# Shaping a minibinder for the RsbRD N-terminal domain protein

The target is an RsbT co-antagonist protein RsbRD N-terminal domain-containing protein from Actinomycetota, possibly represented here by just one domain. Its site is a mostly helical surface where arginines and glutamates lie beside a small hydrophobic patch.

Target sequence: MLTRRFIKMIETRADKVAKLWLKEVRQSKYTPTYHRFPEELLFERAMAIYERLGYWLSPETKKEEIRHFYMNLGARRFQEGFKLDEVIMAIILLKRYLWLEVLSEGLTSTNLELYQALELNNQVVLYFDRSIYYTTQGFMEALESAQAVGQV

The binder has 71 residues and meets this site with its second and third helices.

Starting binder: SEEEALEELDRILKRVNEADFSDISARDDFQEELDDILIKHGNNPKVAEKIVKIAKRVGRRFREAQRKARQ

Here is the predicted structure of the unmutated complex.
Amino acid sequence: MLTRRFIKMIETRADKVAKLWLKEVRQSKYTPTYHRFPEELLFERAMAIYERLGYWLSPETKKEEIRHFYMNLGARRFQEGFKLDEVIMAIILLKRYLWLEVLSEGLTSTNLELYQALELNNQVVLYFDRSIYYTTQGFMEALESAQAVGQV
Amino acid sequence: SEEEALEELDRILKRVNEADFSDISARDDFQEELDDILIKHGNNPKVAEKIVKIAKRVGRRFREAQRKARQ
Repeated sequence: MLTRRFIKMIETRADKVAKLWLKEVRQSKYTPTYHRFPEELLFERAMAIYERLGYWLSPETKKEEIRHFYMNLGARRFQEGFKLDEVIMAIILLKRYLWLEVLSEGLTSTNLELYQALELNNQVVLYFDRSIYYTTQGFMEALESAQAVGQV
Repeated sequence: SEEEALEELDRILKRVNEADFSDISARDDFQEELDDILIKHGNNPKVAEKIVKIAKRVGRRFREAQRKARQ
């Protein structure tokens, strides 16, 4: 299936896509804290998504495992001193560079291939929308807990 | 302290060298352990450098295991 082929392609090229993402987050005005965070750690964070893309997108993967991963991610980004808006932008950029790599293969205009590309996009959009939602929850819970301890 | 953090990282590295990375959770668990130390001691250059070294090894061990599983 075309969708499985693209997922496999991204997993095979994960290091390339992760490096493109890394270059962007280290220069974008929307992700300033990423400019000074260790590159090698950022690279491995992107690899955790791209090199297991099939796992993350699979309908057989338990939703609670995905929720737990992104809740923890959000809380840890807060503890590491990132701002919420830049964490969200970094996730949006993960989706962007994934899609740019898919498009680099040159999709044909056949109705079958177009339909399969739309199905892949639907899966990718759903996954990243959920990841953003859970990351926001985890970040906000950590922020609110820190504010309660520190008081006004 | 720096010494305690470096000793903990040595213990983690030993566990990384012995771990079975066919289990996806092993990588995630080690990354979480390293993040915990980074949050507490990341301002220390020696600790941060060692965290980076171990994180790279975790990633390499995981990719090797995944490549073999796909054979």

The structures and binding effects described here are all predicted by computer rather than measured. Each variant makes substitutions in the best binder so far, the incumbent, and replaces it only if predicted affinity increases.

## The two contact helices

What happens on changing isoleucine 24 to alanine and glutamine 31 to tyrosine, both in helix 2? Predicted affinity decreases sharply, and no reliable complex emerges. The binder's Ile24 rests against the target's Arg52, while its Gln31 only grazes target Glu44 and Ala48. Lost packing or crowding by the new ring could be responsible.

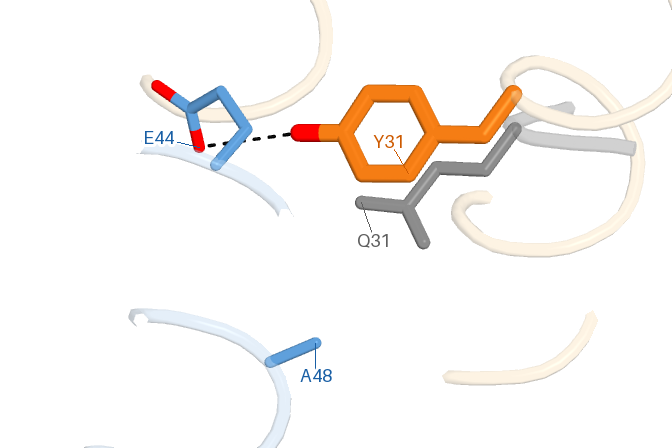
Glutamine 31 to tyrosine near target Glu44 and Ala48, with the old side chain gray, the new one orange and target residues blue. Each close-up shows one of several predicted models, with close polar atoms joined by dashes; the text follows the consensus of the predictions, so the two can differ.

How does helix 3 take isoleucine 51 to leucine with phenylalanine 62 to isoleucine? Predicted affinity decreases. The new leucine keeps the contact with target Leu41. At position 62, however, a ring lying against target Glu51 and Arg52 gives way to a side chain that scarcely reaches Glu51, making this the likelier cause.

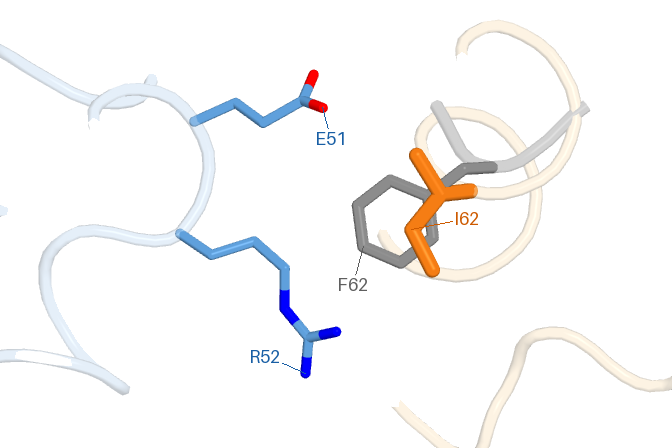
Phenylalanine 62 to isoleucine beside target Glu51 and Arg52.

What about isoleucine 24 to valine with aspartate 35 to methionine? There is a large decrease in predicted affinity, and the binder's placement becomes uncertain. Valine shortens the side chain touching target Arg52, while methionine removes the charge that pairs with target Arg45 and Arg77. Either loss may matter.

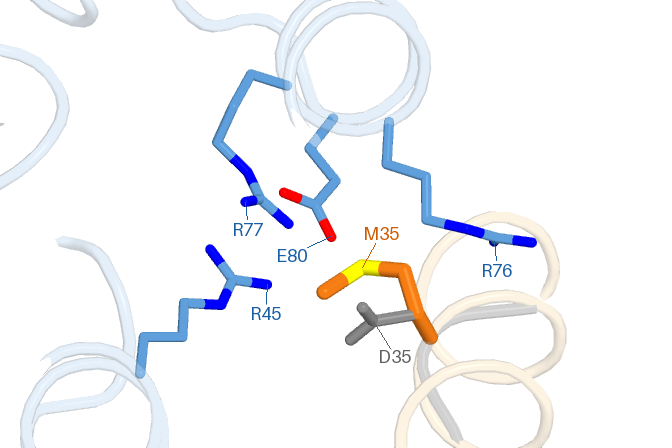
Aspartate 35 to methionine, overlaid on the incumbent's pose, with target Arg45, Arg76, Arg77 and Glu80.

Can the binder accommodate isoleucine 24 to leucine, isoleucine 51 to phenylalanine and arginine 63 to asparagine? Predicted affinity decreases steeply, leaving no dependable model of the complex. In the incumbent, the isoleucines touch target Arg52 and Leu41, and the arginine forms salt bridges with target Glu44 and Glu51. Neutral asparagine cannot replace those bridges, although the other substitutions may contribute.

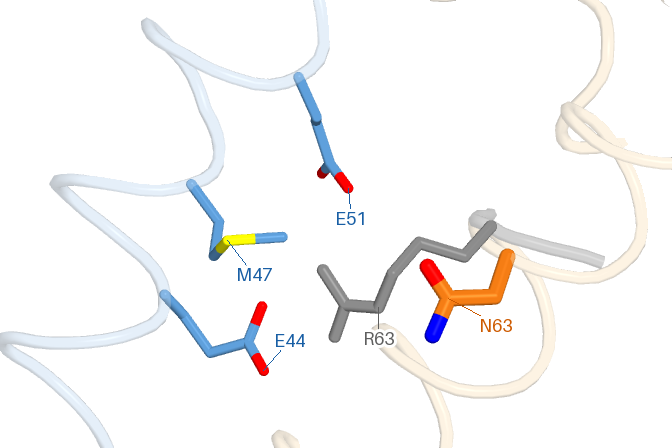
Arginine 63 to asparagine, overlaid on the incumbent's pose, with target Glu44, Met47 and Glu51.

## Around the salt bridges

Does changing arginine 70 to glutamine, near the binder's end, make a difference? Predicted affinity is essentially unchanged, so the arginine stays. Glutamine makes no lasting contact, giving up both a salt bridge with target Glu11 and a close approach to the positive target Lys8. The lost attraction and repulsion may roughly cancel.

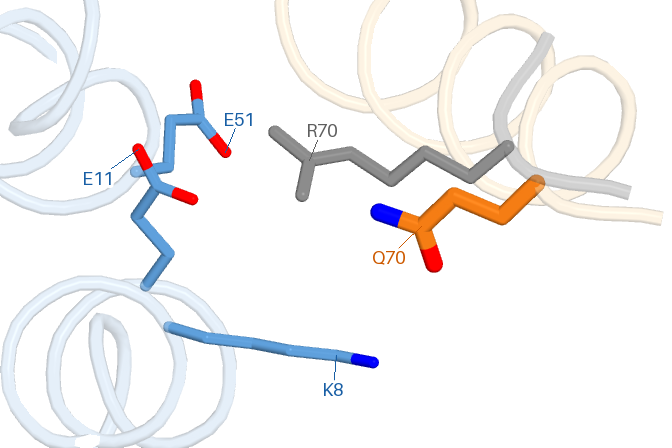
Arginine 70 to glutamine with target Lys8, Glu11 and Glu51.

What if helix 2 gains rings through arginine 27 to tyrosine and isoleucine 39 to tryptophan? Predicted affinity decreases greatly, with no convincing bound arrangement. The incumbent's Arg27 pairs with target Glu51 and hydrogen-bonds to the backbone of target Ala48, while its Ile39 touches target Gln79. Both spots change at once, so the cause remains open.

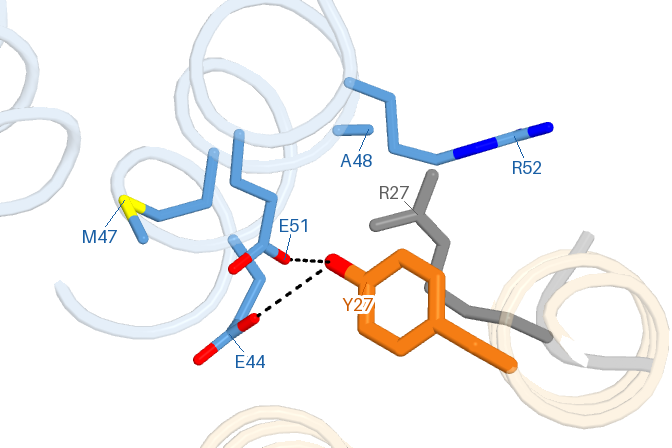
Arginine 27 to tyrosine among target Glu44, Met47, Ala48, Glu51 and Arg52.

What does arginine 63 to valine do on its own? It brings a large decrease in predicted affinity, and the binder finds no clear position. Short, uncharged valine cannot reproduce the salt bridges to target Glu44 and Glu51, and may also miss target Met47. This acidic patch appears to need a long, positive partner.

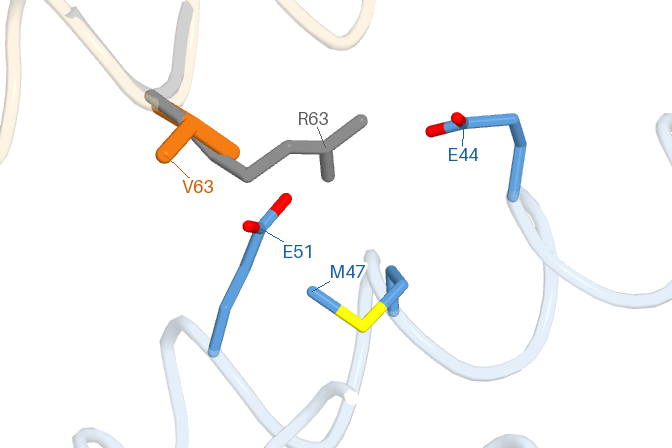
Arginine 63 to valine, overlaid on the incumbent's pose, with target Glu44, Met47 and Glu51.

How does glutamate 32 to asparagine fare in helix 2? Predicted affinity increases, and this variant becomes the incumbent. The salt bridge to target Arg76 disappears, but the asparagine still lies against that arginine and hydrogen-bonds to it through its own backbone. A close polar fit may matter more than charge at this position.

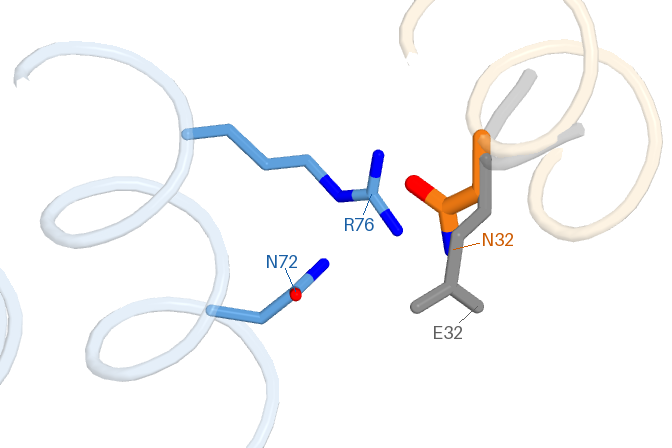
Glutamate 32 to asparagine beside target Asn72 and Arg76.

## Across the binding face

What follows from asparagine 32 to glutamine, isoleucine 39 to histidine and lysine 56 to tyrosine? Predicted affinity decreases sharply, and no trustworthy pose remains. The original residues meet target Arg76, the target pair Gln79 and Glu80, and target Glu40, respectively. The longer amide or either ring could upset the fit.

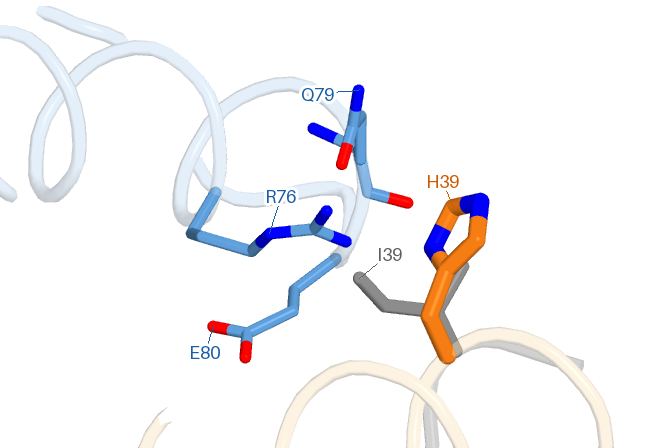
Isoleucine 39 to histidine near target Arg76, Gln79 and Glu80.

How does the binder respond to aspartate 35 to asparagine, leucine 38 to tyrosine and arginine 63 to phenylalanine? The decrease in predicted affinity is large, and the complex is poorly defined. Each helix loses a charge that forms salt bridges, and a bigger ring replaces the leucine nestled against target Phe37 and Leu41. These effects cannot be separated here.

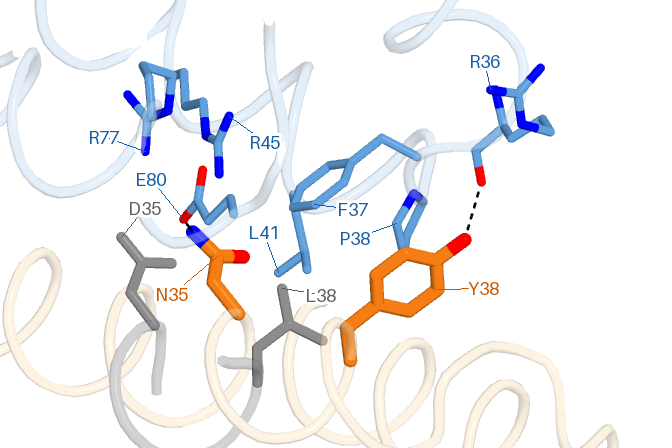
Aspartate 35 to asparagine and leucine 38 to tyrosine near target Phe37, Leu41, Arg45 and Arg77.

What comes of arginine 27 to asparagine, asparagine 32 to arginine and isoleucine 39 to valine? Predicted affinity decreases heavily, without a credible pose to inspect. Position 27 loses the charge that pairs with target Glu51, and position 39 offers less surface to target Gln79 and Glu80. The new arginine may also repel target Arg76.

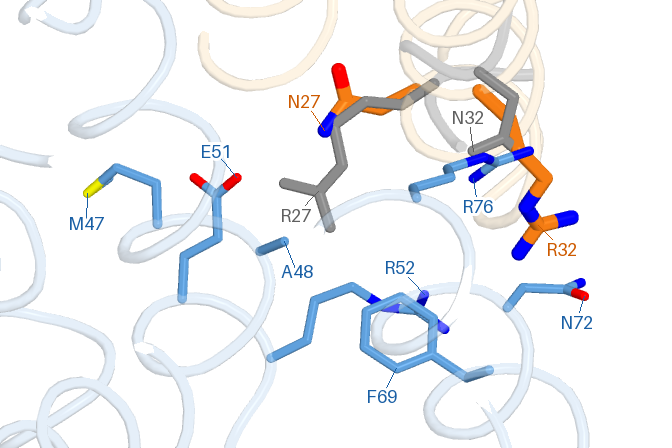
Arginine 27 to asparagine and asparagine 32 to arginine near target Ala48, Glu51, Arg52 and Arg76.

Does phenylalanine 62 to leucine alter the fit? Predicted affinity decreases. Like isoleucine before it, leucine only brushes target Glu51 and loses target Arg52. Hydrophobicity alone seems insufficient, perhaps because a broad ring is better able to cover the carbon portions of these charged side chains.

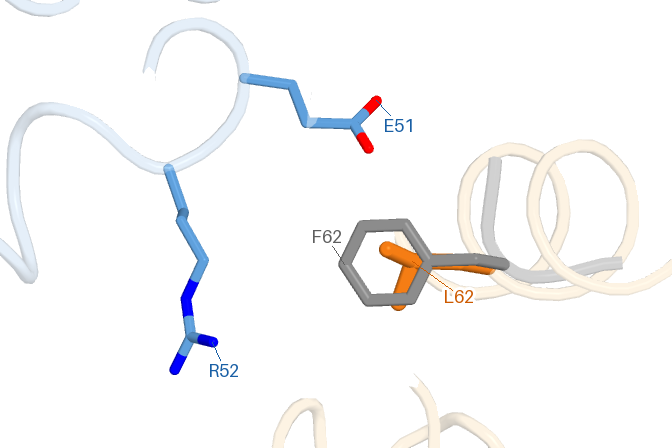
Phenylalanine 62 to leucine beside target Glu51 and Arg52.

What is the effect of aspartate 35 to alanine alone? Predicted affinity decreases steeply, and the binder cannot be placed with confidence. Alanine removes a possible repulsion from target Glu80, but also the salt bridges to target Arg45 and Arg77. Those attractions appear to count for much more.

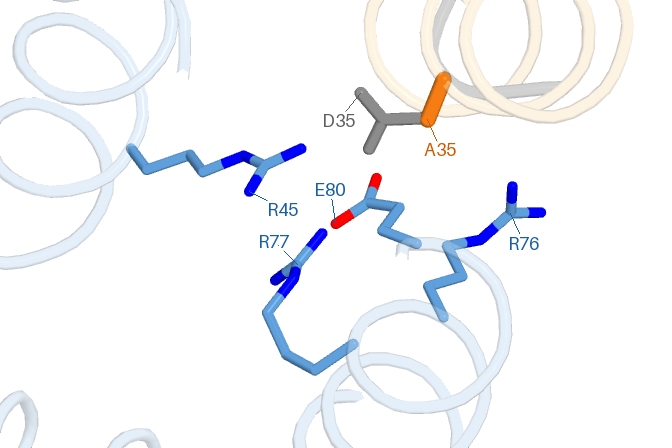
Aspartate 35 to alanine, overlaid on the incumbent's pose, with target Arg45, Arg76, Arg77 and Glu80.

And lysine 56 to tyrosine by itself? A large decrease in predicted affinity follows, with no settled complex. The flexible lysine lies along target Glu40, where a rigid ring may fit poorly, though there are no reliable new contacts to confirm this.

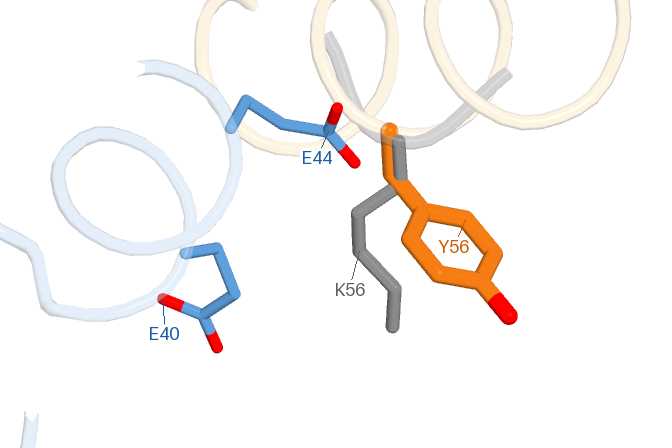
Lysine 56 to tyrosine near target Glu40 and Glu44.

## The early turns of helices 2 and 3

Where do isoleucine 24 to phenylalanine and glutamate 49 to lysine lead? Predicted affinity increases, and both substitutions are carried forward. Phenylalanine rests on target Arg52 as isoleucine does, and position 49 has no persistent target contact in either form. The contacts therefore do not explain the gain. An aromatic face may suit the arginine, or the shift in overall charge may help.

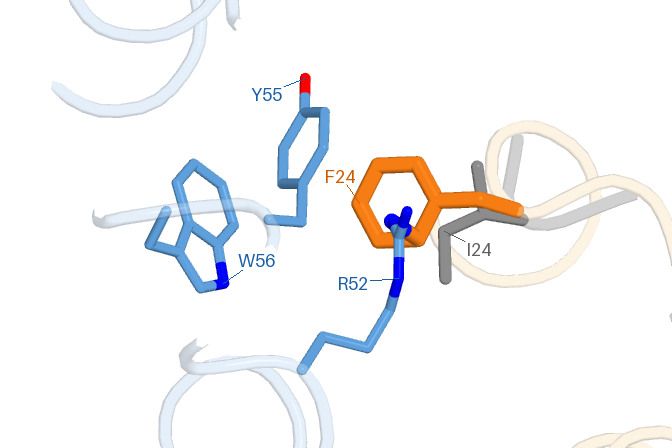
Isoleucine 24 to phenylalanine with target Arg52, Tyr55 and Trp56.

What happens with arginine 27 to tyrosine, alanine 48 to lysine and lysine 56 to methionine? The result is an increase in predicted affinity, and all three enter the incumbent. The binder's Tyr27 gives up the salt bridge to target Glu51 but hydrogen-bonds to the side chain and backbone of target Glu44, and no longer puts a positive charge beside target Arg52. The binder's Lys48 gains a contact with target Pro38, while its Met56 keeps the one with target Glu40.

Other contacts shift too: the binder's Asp35 exchanges target Arg77 for Arg76, and its Ile51 leaves target Leu41. No single substitution can take the credit. The earlier decrease with Tyr27 may reflect the accompanying tryptophan or the different surrounding sequence.

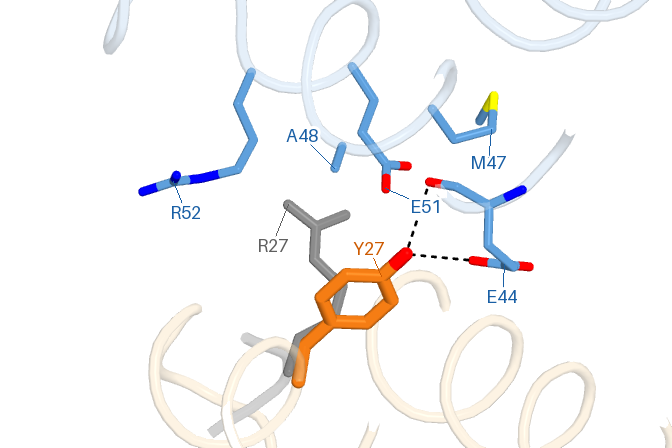
Arginine 27 to tyrosine with target Glu44, Met47, Ala48, Glu51 and Arg52.

How do the bulkier choices phenylalanine 24 to tryptophan and asparagine 32 to tyrosine compare? Predicted affinity decreases sharply. Tryptophan keeps target Arg52 and reaches Glu51, but loses target Ala48 and Phe69. Tyrosine still touches target Arg76, yet lacks the asparagine's hydrogen bonds to it. Either loss could outweigh the added surface.

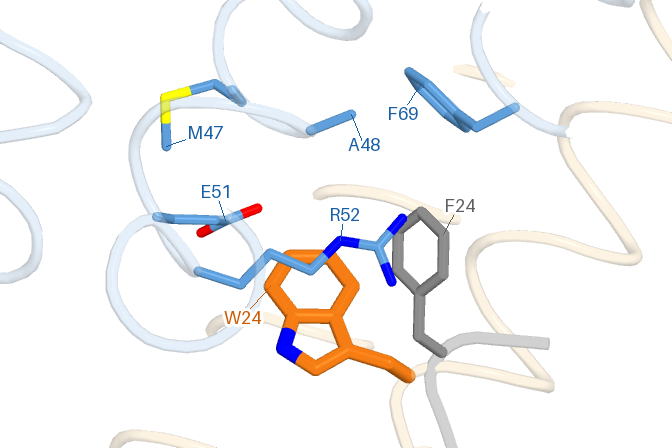
Phenylalanine 24 to tryptophan among target Met47, Ala48, Glu51, Arg52 and Phe69.

## Beside the target's loop

What results from aspartate 35 to valine with valine 52 to methionine? Predicted affinity decreases greatly. Position 35 trades salt bridges with target Arg45 and Arg76 for packing against target Phe37, Leu41 and Glu80, probably a poor exchange given the alanine result. The methionine keeps target Pro38 and Glu40 but loses Leu41.

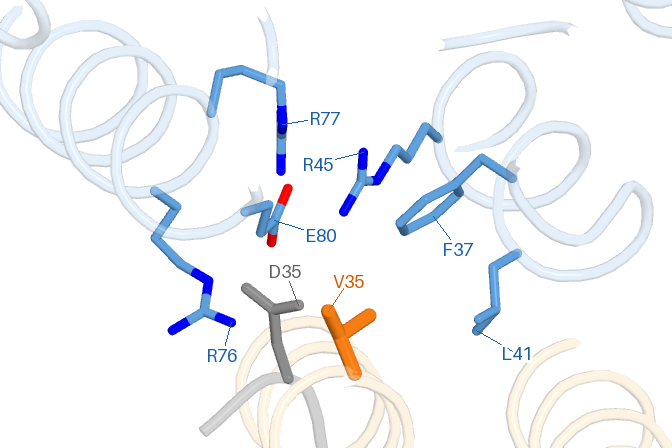
Aspartate 35 to valine among target Phe37, Leu41, Arg45, Arg76, Arg77 and Glu80.

What does valine 52 to methionine do alone? It too causes a large decrease in predicted affinity, this time without a reliable pose. Compact valine sits against target Pro38, Glu40 and Leu41, and a longer side chain probably does not fit that space.

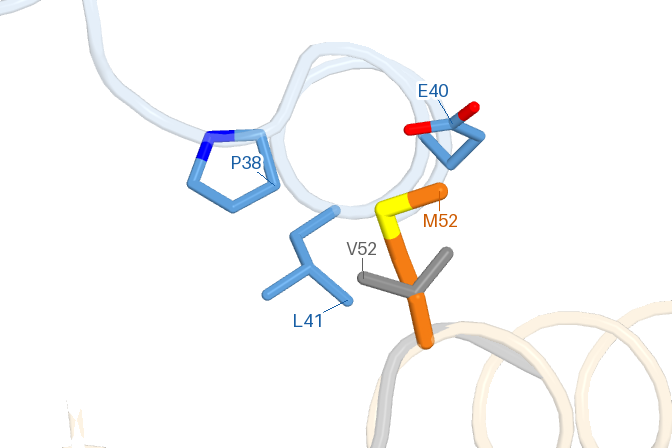
Valine 52 to methionine, overlaid on the incumbent's pose, with target Pro38, Glu40 and Leu41.

## The whole interface

The best design carries Phe24, Tyr27, Asn32, Lys48, Lys49 and Met56, and its predicted affinity is far higher than the starting binder's, with a confidently modelled interface.

Final binder: SEEEALEELDRILKRVNEADFSDFSAYDDFQNELDDILIKHGNNPKVKKKIVKIAMRVGRRFREAQRKARQ

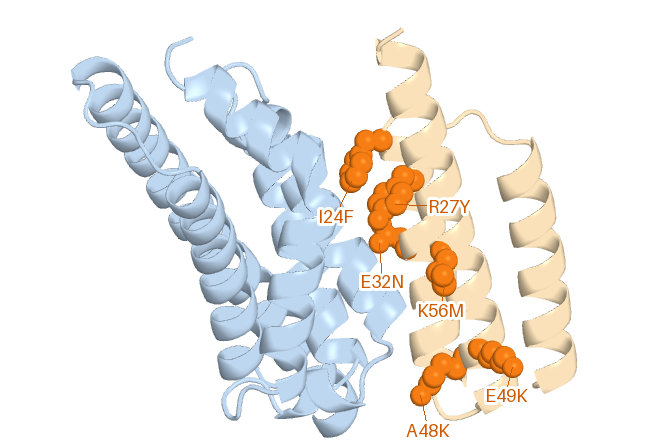
The final complex, with the target pale blue, the binder pale orange and side chains that differ from the start as orange spheres.

On binder helix 2, the predictions favor aspartate at 35 among the target's arginines and a small amide at 32 against target Arg76. On helix 3, they favor compact valine at 52 beside target Pro38 and Leu41, an aromatic ring at 62 over target Glu51 and Arg52, and arginine at 63 bridging target Glu44 and Glu51. Single substitutions support each of these choices.

The binder's Phe24 against target Arg52 and its Tyr27 bonded to target Glu44 are supported only in combinations, as are its Lys48, Lys49 and Met56. Its Asp36, Leu38 and Ile39 complete the interface, though none is tested alone.

The predictions argue against removing the charges at binder positions 35 and 63, replacing the ring at 62 with a branched chain, lengthening 52 or placing tyrosine at 56. Overall, they favor a binder that matches the target's central charges and surrounds them with hydrogen bonds and closely sized packing.